User: The target is a C-type lysozyme inhibitor domain-containing protein from Gammaproteobacteria.

Target sequence, possibly a single domain: MKKLIMAILLSIAVPAIAQAKPATCQIEDSGKTIYKGKCNFDPQGNGSFYISHPSFAKKLNFEGIMVWIESKDQAVVQATKLSGGASTWGEATRSQKEKACWVGDWFKVCTWAQ

Starting antibody Fv, numbered sequentially along each chain: VH: QVQLVQSGAEVKKPGSSVKVSCKASGGTFSFYSISWVRQAPGQGLEWMGSILPIDGTTNYAQKFQGRVTITADESTSTAYMELSSLRSEDTAVYYCARQDNAALEHWGQGTLVTVSS VL: DIQMTQSPSSVSASVGDRVTITCRASQGIYNALNWYQQKPGKAPKLLIYAASRLASGVPSRFSGSGSGTDFTLTISSLQPEDFATYYCQQDSGPPTFGQGTKVEIK

Expert: All structures and effects on binding here are a model's predictions, with no assay behind them.

User: What does VH F31T + VH S33G do? VH F31 rests against target W68, E70 and V76, with a backbone hydrogen bond to Q78, while VH S33 grazes T88.

Expert: The modelled interaction gets stronger, making this the current lead. VH T31 keeps W68, V76 and Q78 and hydrogen-bonds to E70, whose carboxylate suits a hydroxyl. VH G33 gains a backbone bond to T88. Either mutation could be responsible.

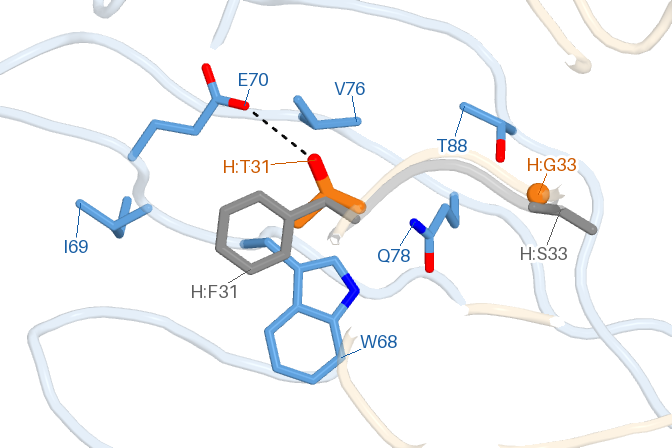
VH F31T + VH S33G near target W68, E70 and T88, with old side chains gray, new ones orange and target residues blue. These views use one predicted model apiece and draw its polar contacts as dashes; the discussion ignores those that don't recur across predictions.

User: And VH S30R + VL Y30R? VH S30 has no lasting contact, while VL Y30 leans on target N61 and bonds to the K58 backbone.

Expert: The pair strengthens the modelled interaction and is carried forward. VH R30 forms a salt bridge with E70, which VH T28 releases. VL R30 lies along L60 and N61 and bonds to the K59 backbone. Charge pairing and reach may both help.

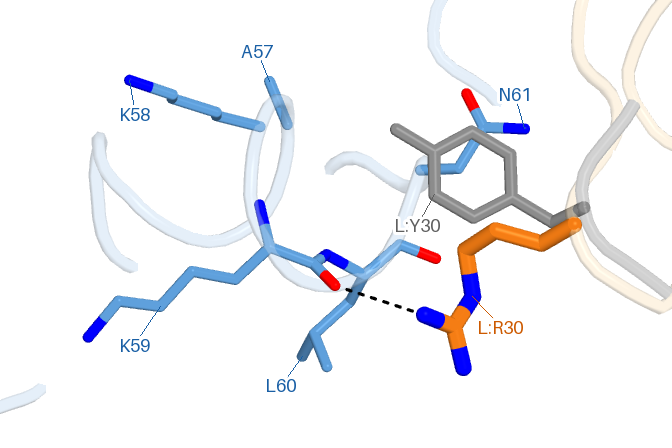
VL Y30R beside target K58, K59, L60 and N61.

User: What about VH D55L + VL R30S? VH D55 skims target W68, and VL R30 spans K59 to N61.

Expert: The modelled interaction gets much weaker. VH L55 meets K2 and W68, but VL S30 scarcely reaches N61, and VH G33 loses its T88 bond. Serine is probably too short for this loop.

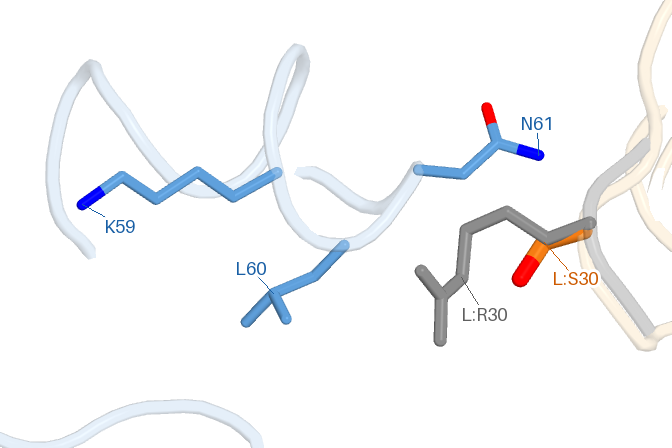
VL R30S beside target K59, L60 and N61.

User: Take VH T28I + VH T31S. VH T28 brushes target E70, while VH T31 contacts W68 and V76 and bonds to E70 and Q78.

Expert: The modelled interaction holds about level, so the current lead stays. VH S31 keeps those bonds, suggesting either small hydroxyl side chain serves. VH I28 settles against E70, V76 and E91, while VL R30 loses L60 and VL N31 loses D29.

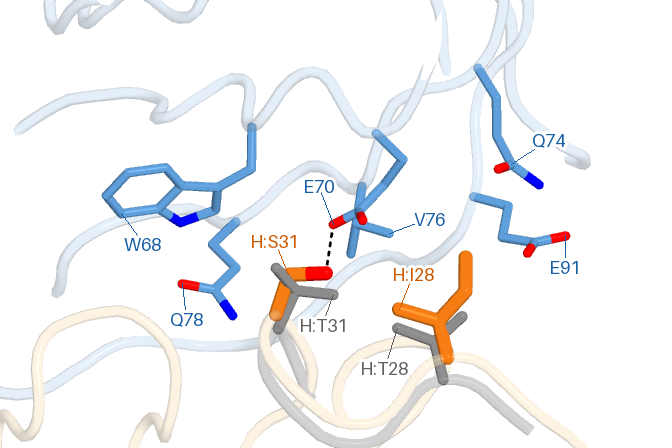
VH T28I + VH T31S near target W68, E70, V76 and E91.

User: How about VH G33F alone? The glycine's backbone bonds to target T88.

Expert: It sharply weakens the modelled interaction. VH F33 reaches A86, but the T88 bond disappears, as does VH Q99's packing against T88. The ring probably holds this target strand away.

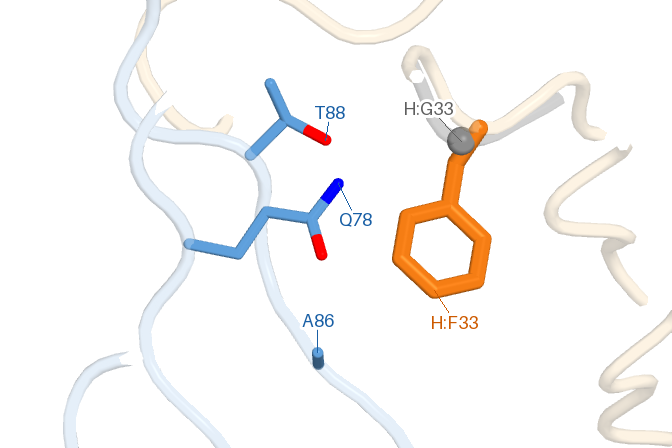
VH G33F near target Q78, A86 and T88.

User: What happens with VH Y32R + VH D55T? VH Y32 sits against target V76 and T88, and VH D55 grazes W68.

Expert: The modelled interaction is far weaker. VH R32 keeps V76 and forms a salt bridge with E91, and VH T55 still only grazes W68. The pose shifts, costing contacts with T88, D29 and S83, which apparently outweighs the new charge pair.

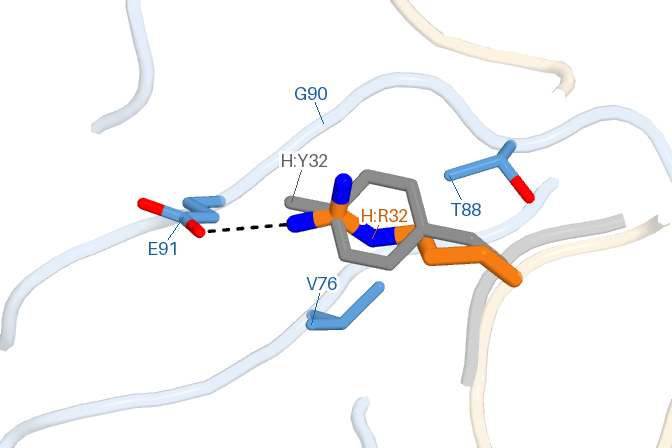
VH Y32R near target V76, T88 and E91.

User: And VH R30K + VH D55R? VH R30 pairs with target E70, while VH D55 lies at the edge of W68.

Expert: This variant weakens the modelled interaction. VH R55 gains W68 packing and a bond to Q44, but VH K30 finds no stable partner. Arginine's longer reach to E70 may matter more than charge alone.

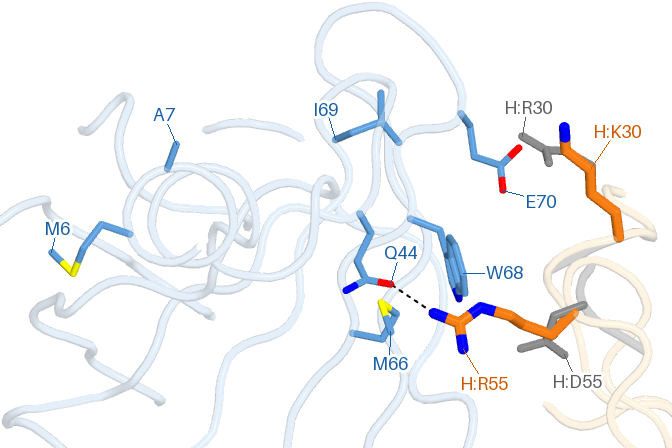
VH R30K + VH D55R near target Q44, W68 and E70.

User: What does VH N101D do? The asparagine pairs backbone to backbone with target T88 and W89 and hydrogen-bonds to W106.

Expert: The modelled interaction becomes much weaker, and no reliable placement emerges. Aspartate is nearly the same size, so the likely problem is swapping a neutral, hydrogen-donating amide for a charge beside the target's tryptophans.

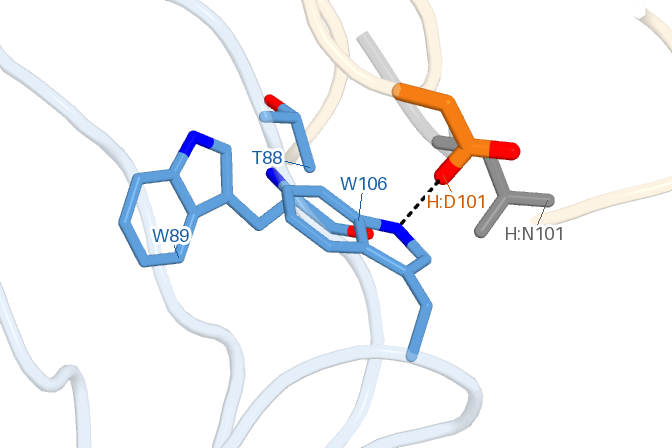
VH N101D near target T88, W89 and W106.

User: Consider VH N101L + VL I29D. VH N101 holds target T88, W89 and W106, while VL I29 just brushes N61.

Expert: Here the modelled interaction weakens greatly. VH L101 keeps only the T88 bond, consistent with a need for the amide. VL D29 remains marginal, and VL loses contacts with target D29, L60 and N61 while gaining one with D105.

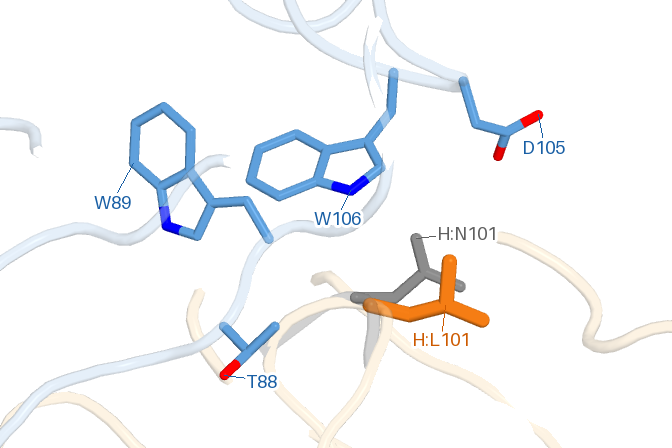
VH N101L near target T88, W89, D105 and W106.

User: What about VH T31Y + VL R30Y? VH T31 bonds to target E70 and Q78, and VL R30 runs along K59, L60 and N61.

Expert: The result is a weaker modelled interaction. VL Y30 still covers the loop. VH Y31 adds a backbone bond to T88, but its E70 bond goes, as does VH G33's bond to T88. A ring may fit position 31 less well.

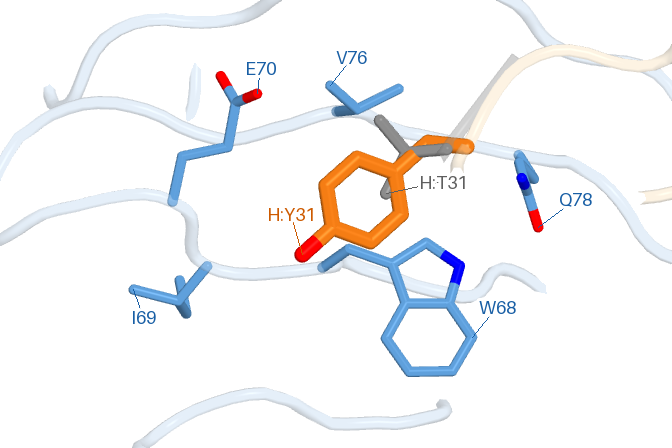
VH T31Y near target W68, E70, V76 and Q78.

User: And VH N101L + VL G93Y? VH N101 bonds to target T88, W89 and W106, and the VL G93 backbone bonds to K81.

Expert: The modelled interaction gets far weaker, with no trustworthy pose to interpret. Losing the asparagine could be enough, so the tyrosine's own effect is unknown.

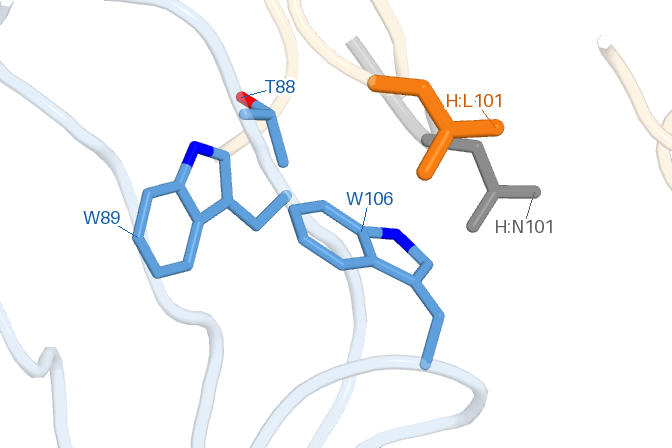
VH N101L beside target T88, W89 and W106.

User: How does VH T28N + VL R30F fare? VH T28 skims target E70, while VL R30 contacts L60 and N61 and bonds to the K59 backbone.

Expert: It leaves the modelled interaction weaker, although VH N28 bonds to E70 and VH Y32 to E91. VL F30 covers K59 to N61 but cannot donate a side-chain hydrogen bond, which may be the cost.

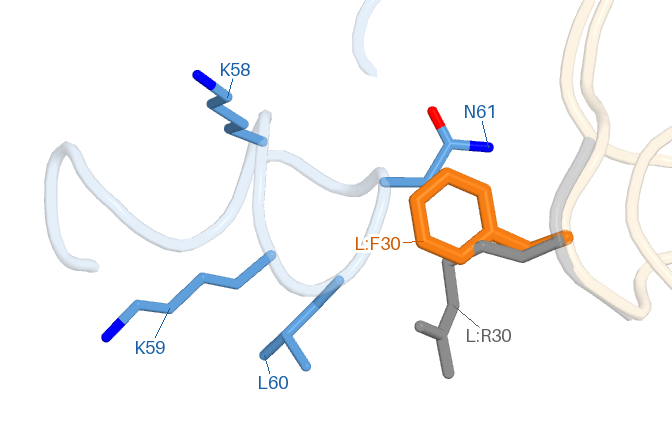
VL R30F beside target K59, L60 and N61.

User: What about VH G33V, replacing the glycine whose backbone bonds to target T88?

Expert: The modelled interaction gets stronger, and this variant becomes the current lead. VH V33 keeps the T88 bond and nestles against A86. Valine seems to fill a small space that glycine leaves empty and phenylalanine overfills.

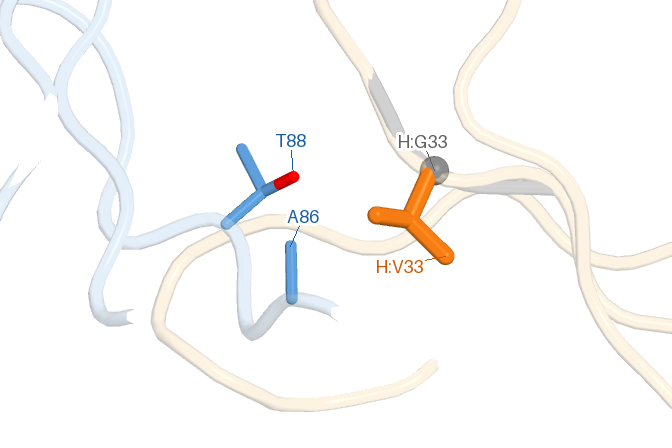
VH G33V near target A86 and T88.

User: And VL P95G? The proline only grazes target K81.

Expert: The modelled interaction is essentially unchanged, and the current lead stands. VL G95 has no persistent contact, and VL D91 loses its backbone bond to K81, apparently at little cost.

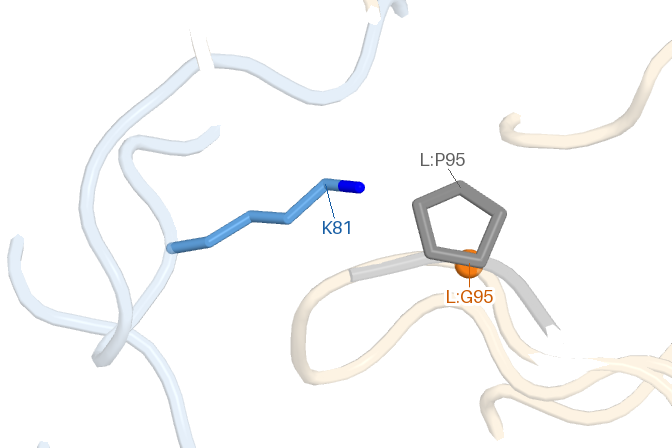
VL P95G near target K81.

User: Take VH T31N + VH Q99L. VH T31 meets target W68, E70, V76 and Q78, while VH Q99 lies against S87 and T88 and bonds to the T88 backbone.

Expert: The modelled interaction weakens drastically, and the pose is uncertain. Leucine cannot replace glutamine's side-chain hydrogen bonding, but either mutation could be the cause.

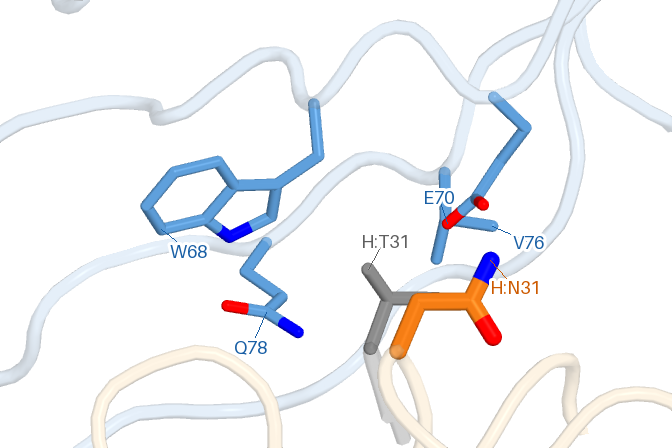
VH T31N near target W68, E70, V76 and Q78, with the variant overlaid on the earlier design's pose.

User: What does VH A102S + VL D91M do? VH A102 pairs with the target T88 backbone. VL D91 bonds to S87 and holds K81 through its backbone and a salt bridge.

Expert: Together they weaken the modelled interaction. VH S102 keeps T88 and adds a bond to S87, but VL M91 retains only the backbone bond to K81. Leaving that lysine without its acidic partner is a plausible cause.

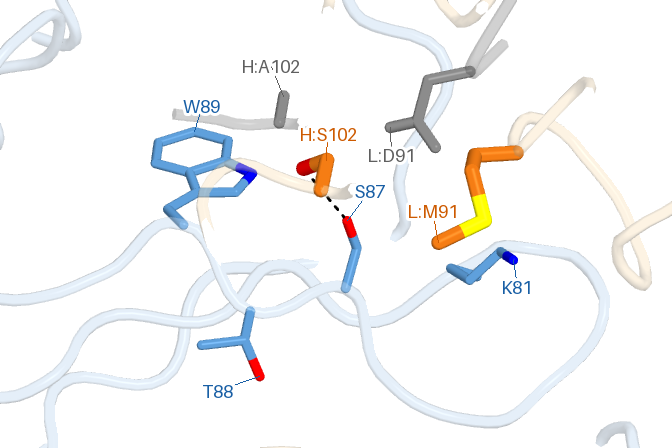
VH A102S + VL D91M near target K81, S87 and T88.

User: And VH D100G + VL S92Y? VH D100 lightly touches target T88, W89 and G90, and VL S92 bonds to N61.

Expert: A much weaker modelled interaction follows. VL Y92 keeps the bond and adds packing against N61, yet VH V33 and VH Q99 lose T88 contacts and VL D91 loses its K81 backbone bond. Glycine may loosen CDR-H3, or tyrosine may displace the target.

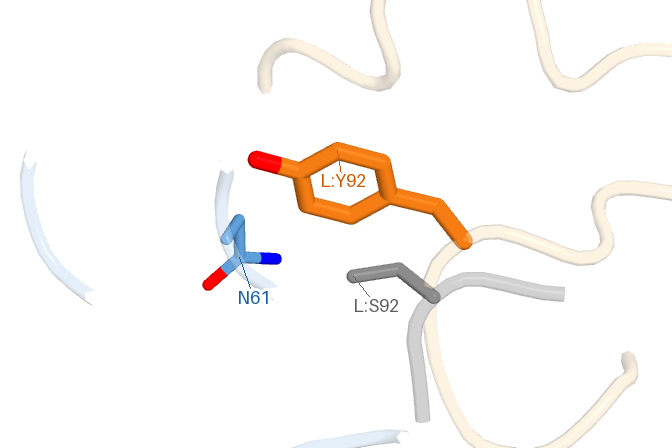
VL S92Y beside target N61.

User: What about VH T31D + VL Y49E? VH T31 bonds to target E70 and Q78, and framework residue VL Y49 rests against W106.

Expert: The modelled interaction gets far weaker, without a dependable pose. Aspartate could repel E70, and glutamate removes an aromatic partner for W106, but their effects cannot be separated.

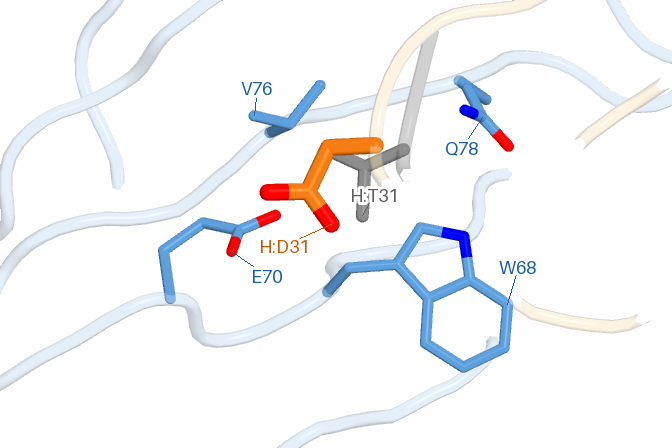
VH T31D near target W68, E70, V76 and Q78, with the variant superimposed on the earlier design's pose.

User: Which design comes out best overall?

Expert: It is the one carrying VH S30R + VH F31T + VH S33V + VL Y30R. Its modelled interaction is far stronger than the starting design's, with a confidently predicted interface.

Final sequence: VH: QVQLVQSGAEVKKPGSSVKVSCKASGGTFRTYVISWVRQAPGQGLEWMGSILPIDGTTNYAQKFQGRVTITADESTSTAYMELSSLRSEDTAVYYCARQDNAALEHWGQGTLVTVSS VL: DIQMTQSPSSVSASVGDRVTITCRASQGIRNALNWYQQKPGKAPKLLIYAASRLASGVPSRFSGSGSGTDFTLTISSLQPEDFATYYCQQDSGPPTFGQGTKVEIK

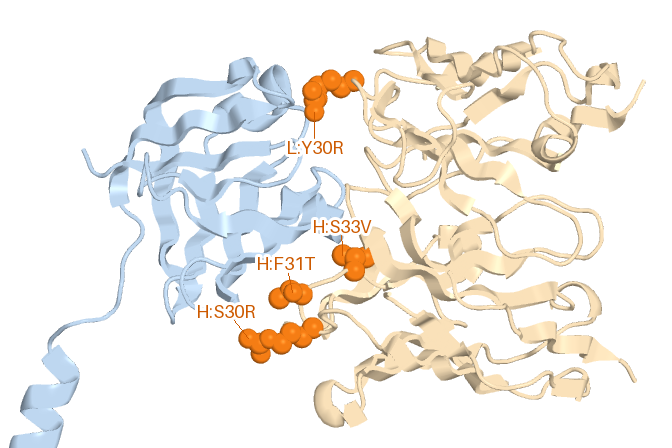
The whole final complex, with the target pale blue, the antibody pale orange and side chains that differ from the start as orange spheres.

User: So what does this target want from a binder?

Expert: The predictions favor close backbone pairing with the target strand at T88 and W89. VH V33, Q99, N101 and A102 carry that contact. The clearest preferences, from single mutations, are a compact hydrophobic side chain at VH 33 against A86 and a neutral amide at VH 101 beside W106.

Paired mutations give less certain guidance. They favor a small hydroxyl side chain at VH 31 for E70, tyrosine at VH 32 against V76 and T88, an acid at VL 91 for K81, and an aromatic at VL 49 against W106. Arginine is favored at VH 30 and VL 30, though neither is among the final design's main contacts. VL R53's salt bridge to D29 persists but is never varied.

The predictions argue against a bulky ring at VH 33, replacing VH N101 and, more tentatively, an acid facing E70. Extra contacts at the rim do not make up for a disturbed hold on T88.